Q: The target is the TipAS antibiotic-recognition domain-containing protein from Eubacteriales.

Target sequence: MKGIVEQTELLTKHLTADLSRDTASPEVQEAVSNLIAFCEENNKGIDMGENYWPFTAESYQSNPIYIEVNDRKYGVGASKFIGNAIKEYIDRR

Starting nanobody, numbered sequentially: QVQLQESGGGLVQAGGSLRLSCAASGSSALVIHMTWYRQAPGKQREWVATMINDDDIDYASSVEGRFTLSRDNAKNTVYLQMNSLKPEDTAVYYCNLELFFLFYWGQGTQVTVSS

In silico complex, binder last:
Amino acid sequence: MKGIVEQTELLTKHLTADLSRDTASPEVQEAVSNLIAFCEENNKGIDMGENYWPFTAESYQSNPIYIEVNDRKYGVGASKFIGNAIKEYIDRR
Amino acid sequence: QVQLQESGGGLVQAGGSLRLSCAASGSSALVIHMTWYRQAPGKQREWVATMINDDDIDYASSVEGRFTLSRDNAKNTVYLQMNSLKPEDTAVYYCNLELFFLFYWGQGTQVTVSS
């Protein structure tokens, strides 16, 4: 039982709870920041390089495997929504 | 569950080359977000290089021009070609896979560069 897996899925479910929302909205940005922060904590605080999150956003936006898996799990359009939320988060930092 | 296995480490003289492999296994192992880290004795684990989506490859400045990432999708394996090795490259090298905000780590492979 990996609490990390369960918490990651809960945070992702919260982020994708309403796909009609603007990814730039404060509510979505708080949700994606919580997911990213939890993810970074679980990577032992190691620097991941400045392009890690931009590349990750691209995977969610356009990688067919990411789209298939995440849309099945969180709703049609969820993967692109996640990618757009990450990109907006990066653009504000 | 995804499992990662590093290999290809060893002892090499300065100026030499090694090729590290990171092989992923598991029913859903997707070698898309692979990162190499290294840790020298008494130091923090540091980022070396990241490969995402075949096209998105990035290197730490300390290794750029000397190290090259590549992958073989048929084998679910990422390679780190290390050329012009220096004693300061001596470390345990770890591969790391990120999949949907979850990280998986290999056990590491030792690289030792003698002068």

A: All structures and binding effects here are computed predictions, not experimental measurements.

Q: What do the binder swaps D56S, F100M and F103M do?

A: D56 lies against target F55, near the like-charged target E58. In CDR3, F100 touches target Y66, V69 and N70, and F103 touches target C39, N43, M48 and Y52. The variant scores below the starting design, which remains the reference. It has no reliable pose, so contacts cannot explain the drop.

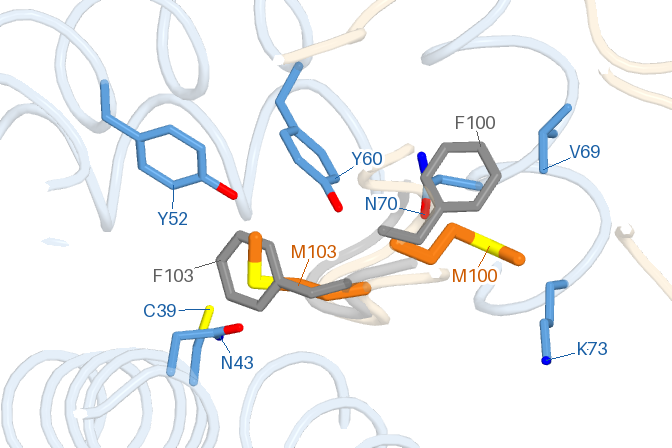
F100M and F103M near target C39, N43, Y52, V69 and N70, with old side chains gray, new ones orange and target residues blue. Throughout, dashed lines are the polar contacts of just the one model drawn; the text goes by what most predictions agree on, which may be fewer bonds.

Q: What about H33P with F103N?

A: H33 in CDR1 hydrogen-bonds to target T56 and S59, and F103 occupies the site by target Y52. This variant is predicted to bind more tightly and becomes the reference. P33 rests on target Y66, while N103 touches target N43 and hydrogen-bonds to Y52. A small amide may suit those polar neighbours, though either swap could be responsible.

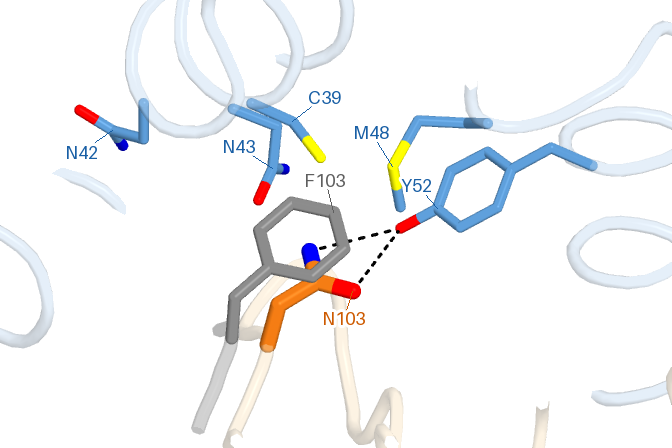
F103N beside target C39, N42, N43, M48 and Y52.

Q: How do L99F and F101N fare?

A: L99 only grazes target Y66, but F101 sits among target L35, W53, Y60, I82 and I86. Predicted affinity is far lower, and no dependable pose emerges. Putting a polar amide into that hydrophobic pocket is a plausible cause.

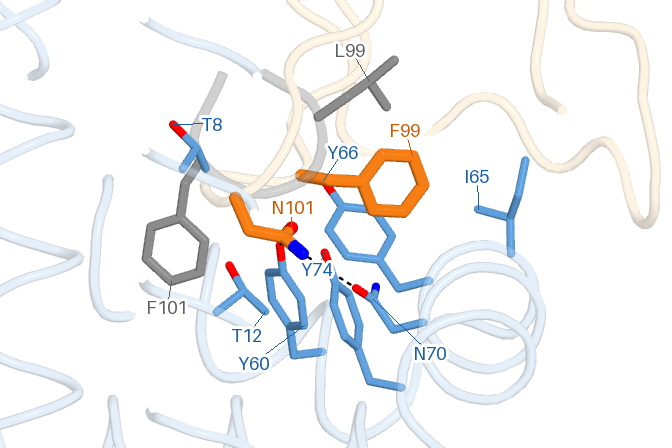
F101N and L99F with target T8, Y60, I65, Y66 and N70.

Q: And F101M, together with D58E?

A: F101 fills that pocket, and binder D58 in CDR2 leans on target F55. The predicted effect is positive, so both swaps are kept. Binder E58 stays on F55, while M101 contacts target L35, W53, T56, Y60 and I86. Flexible, nonpolar methionine apparently fits the pocket without needing a ring, though its share of the gain is unknown.

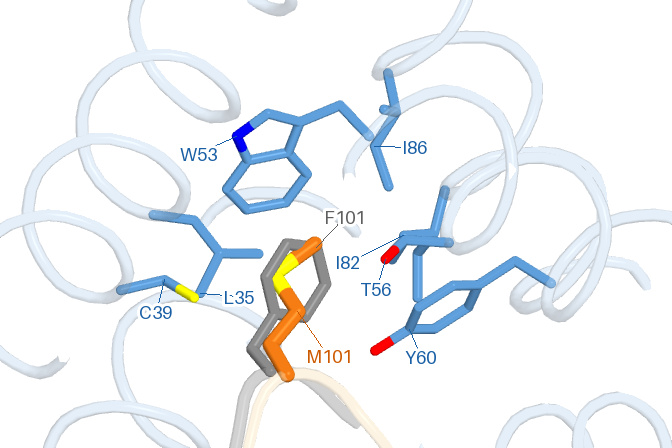
F101M among target L35, W53, T56, Y60 and I86.

Q: What happens with L99R, L102I and N103Y?

A: L99 brushes target Y66, L102 lies along target helix residues I4, V5 and T8, and N103 hydrogen-bonds to target Y52. The result is a far poorer predicted binder, with no trustworthy pose. Added charge, altered branching or extra bulk could each disturb the fit of CDR3.

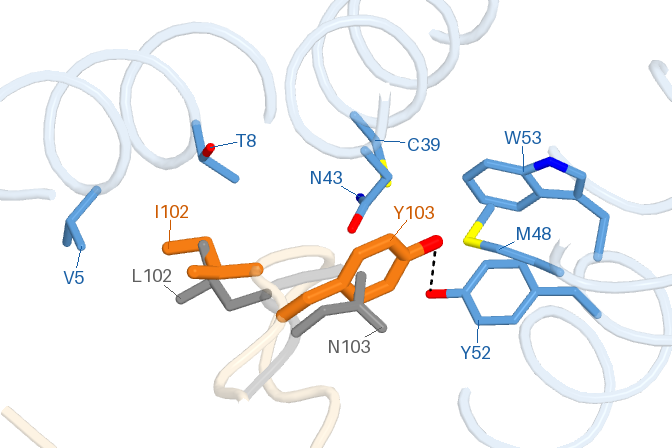
N103Y and L102I with target V5, T8, C39, N43 and Y52.

Q: How does L30K with F100L compare?

A: L30 has marginal contact with target I65. F100 lies against target Y66, V69 and N70, with a backbone hydrogen bond to Y66. The variant scores far below the reference. K30 finds no lasting partner, L100 keeps the Y66 and V69 contacts but not N70, and binder T50 leaves target F55. An aromatic ring may cover this patch better than leucine, but the lysine could also matter.

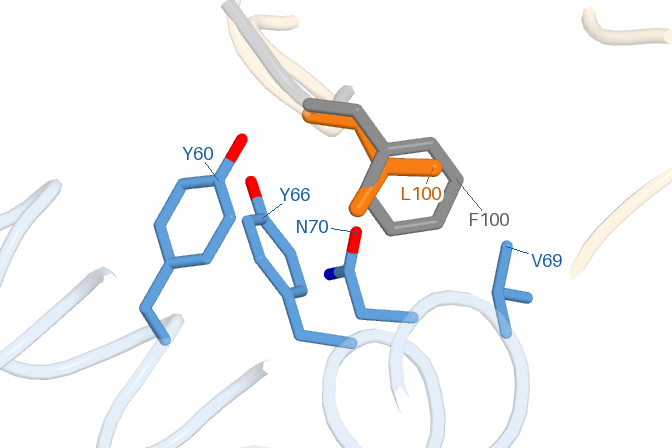
F100L beside target Y60, Y66, V69 and N70.

Q: What do I52E and E98H change?

A: Binder I52 rests on target F55, while E98 touches target Y52 and hydrogen-bonds to Y66. The variant is predicted to bind more weakly. E52 still meets F55, and H98 hydrogen-bonds to target Y52 and T56, but binder framework residues R45 and W47 lose their backbone bonds to target D47. That loss, or a charge against the F55 ring, may outweigh the new bonds.

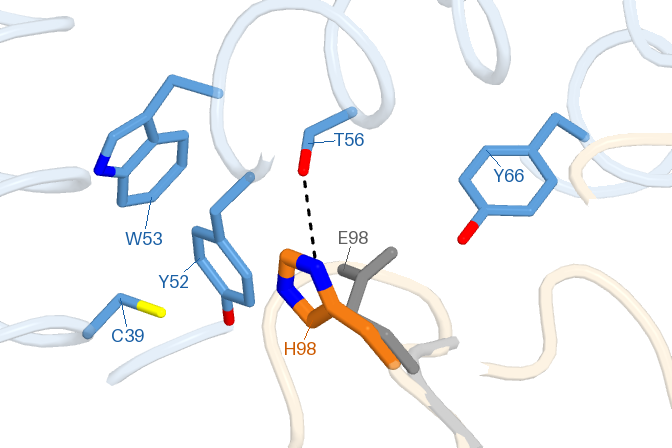
E98H with target C39, Y52, W53, T56 and Y66.

Q: What about A29H and N103I?

A: A29 just reaches target I65, and N103 has its hydrogen bond to target Y52. The predicted effect is strongly negative. H29 makes no stable contact, and I103 touches target C39, N43 and Y52 without that bond. The framework bonds to target D47 disappear too. Nonpolar packing may be a poor substitute for the amide's interaction.

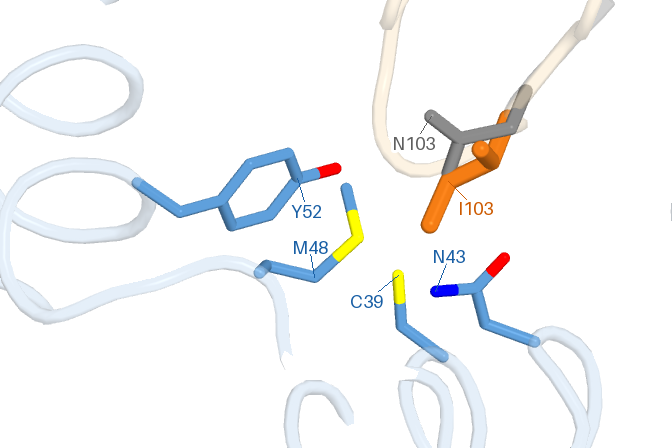
N103I beside target C39, N43, M48 and Y52.

Q: Suppose phenylalanine returns through N103F, along with L99F?

A: L99 skims target Y66, and N103 bonds to target Y52. Predicted affinity is much lower. F99 still hardly reaches Y66, F103 meets target N43, M48 and Y52 without a hydrogen bond, and binder M101 loses target T56. This again suggests a preference for asparagine, although L99F is never tested alone.

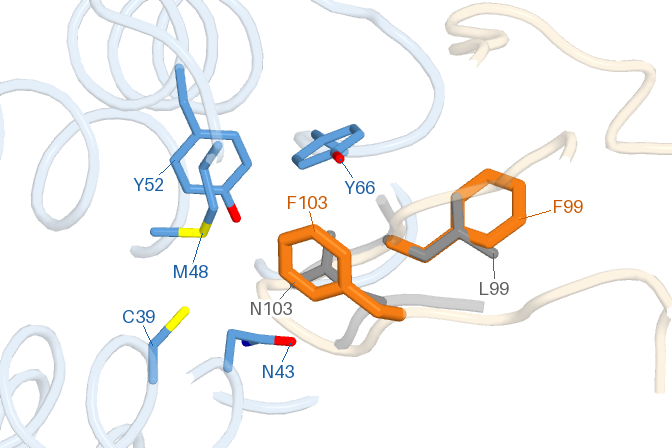
N103F and L99F with target N43, M48, Y52 and Y66.

Q: How do binder swaps E58Y and L102W turn out?

A: Binder E58 sits on target F55, and L102 on target I4, V5 and T8. The pair scores below the reference. Y58 keeps F55 and hydrogen-bonds to target E58, while W102 touches target M1 and I4, leaving V5 and T8. Some framework contacts with target I46 and D47 also go. Tryptophan may be too large for leucine's place on the helix.

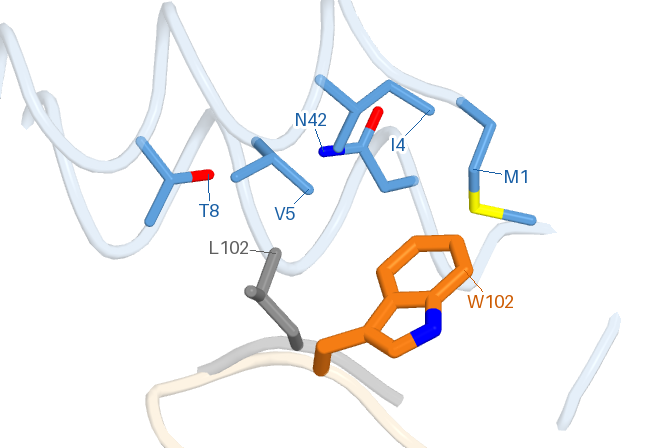
L102W near target M1, I4, V5 and T8.

Q: And L30W, E58R and N103A together?

A: L30 grazes target I65, binder E58 touches target F55, and N103 bonds to target Y52. This variant is predicted to bind far more weakly. Neither W30 nor R58 holds a steady contact, and A103 only brushes target N43. Losing both the Y52 bond and the packing on F55 could account for it.

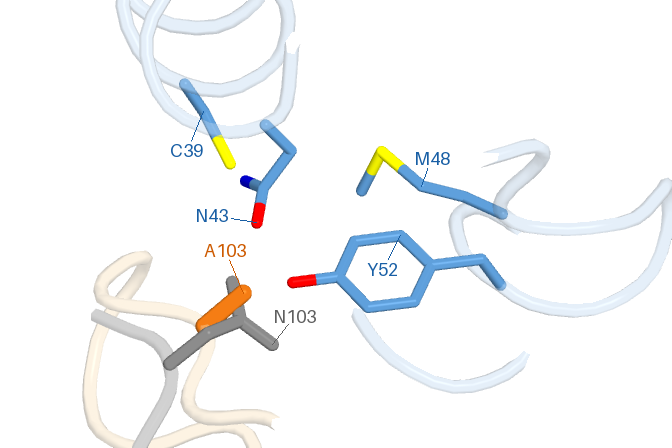
N103A beside target C39, N43, M48 and Y52.

Q: What comes of I32L with L102F?

A: I32 lightly touches target N63, and L102 spans target I4, V5 and T8. This is a poorer predicted binder. L32 behaves much like isoleucine, whereas F102 contacts target M1 and V5, giving up I4 and T8. Leucine's shape probably matches the helix better than a ring does.

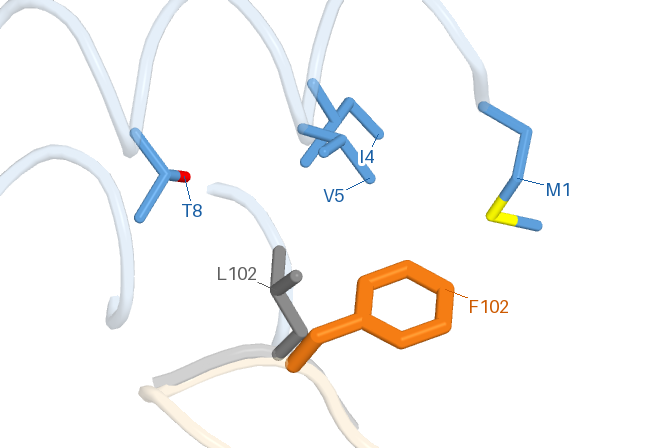
L102F near target M1, I4, V5 and T8.

Q: How about V31L and I52L?

A: V31 has no consistent target contact, and binder I52 lies on target F55. The variant scores above the reference and replaces it. L31 has no steady partner in this model either, while L52 keeps F55 and also reaches target E58. Leucine may sit more comfortably by the ring, but such small contact changes explain little.

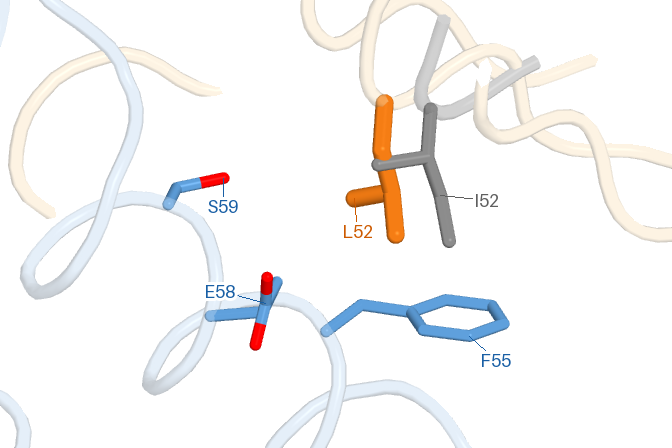
I52L beside target F55, E58 and S59.

Q: What do I32N, E58R and F100Y do to the binder?

A: I32 skims target N63, binder E58 rests on target F55, and F100 contacts target Y66, V69 and N70. Predicted affinity is higher, and all three swaps carry forward. N32 hydrogen-bonds to target Y66, and R58 keeps F55 while forming a salt bridge with target E58. Y100 stays on Y66 and V69 but loses N70 and the backbone bond. The new polar pairings probably help, although R58 made no such bridge alongside L30W and N103A, so its value seems to depend on context.

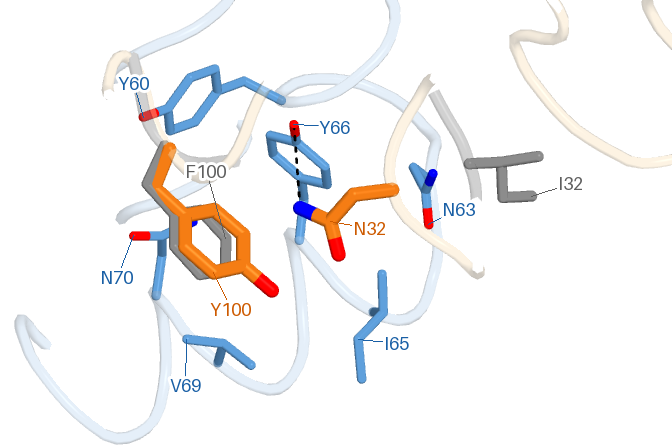
F100Y and I32N with target N63, I65, Y66, V69 and N70.

Q: What is the effect of M101Q and Y104V?

A: M101 now nestles among target L35, I36, C39, W53 and Y60, and Y104 touches target M1. The variant scores far below the reference and cannot be placed with confidence. As with F101N, a polar amide probably suits the pocket badly, though removing the tyrosine may contribute.

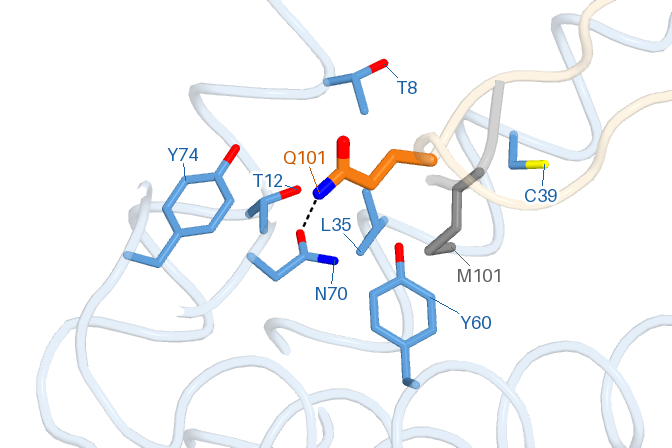
M101Q with target T8, L35, C39, Y60 and N70.

Q: And R58W with N103A?

A: R58 touches target F55 and pairs with target E58, while N103 touches target N43 and bonds to Y52. The predicted effect is large and negative. No reliable pose is available, but the new side chains cannot reproduce the salt bridge or the amide's hydrogen bond, which may explain it.

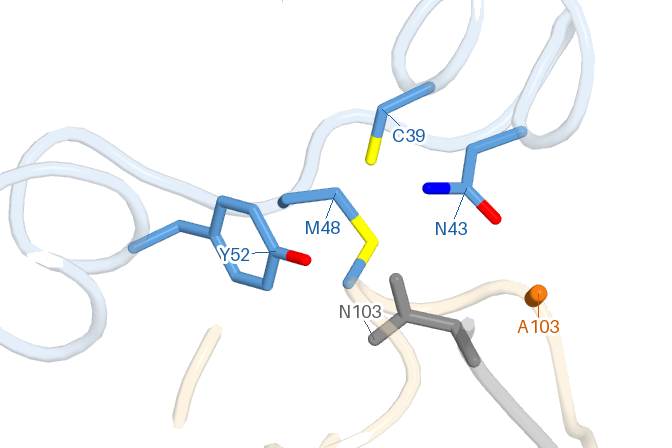
N103A, laid onto the reference pose, with target C39, N43, M48 and Y52.

Q: Which design is best overall?

A: It carries V31L, I32N, H33P, I52L, D58R, F100Y, F101M and F103N. It is a far better predicted binder than the start, with a confidently modelled interface.

Its sequence is: QVQLQESGGGLVQAGGSLRLSCAASGSSALLNPMTWYRQAPGKQREWVATMLNDDDIRYASSVEGRFTLSRDNAKNTVYLQMNSLKPEDTAVYYCNLELYMLNYWGQGTQVTVSS

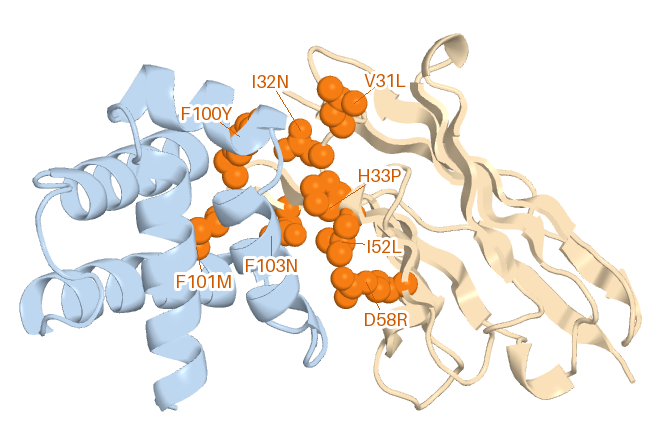
The whole final complex, with the target pale blue, the binder pale orange and side chains that differ from the start as orange spheres.

Q: What does this target want from a binder?

A: Every variant combines swaps, so preferences at single positions are inferences. In CDR3, the predictions favor an aromatic residue at 100 against target Y66 and V69, a nonpolar one such as methionine at 101 in the pocket around target L35, W53 and Y60, leucine at 102 along target I4, V5 and T8, and asparagine at 103 to hydrogen-bond with target Y52.

Around that core, they favor binder N32 and E98 hydrogen-bonding to target Y66, with P33 packed against it. Target F55 is covered by nonpolar L52 and by R58, whose positive charge complements target E58. Binder framework residues Y37, R45 and W105 hold the target loop at I46 and M48.

The predictions argue against polar amides at binder position 101, large rings at 102, giving up the ring at 100 and replacing N103. They also caution against gaining local contacts at the expense of the framework's hold on that loop.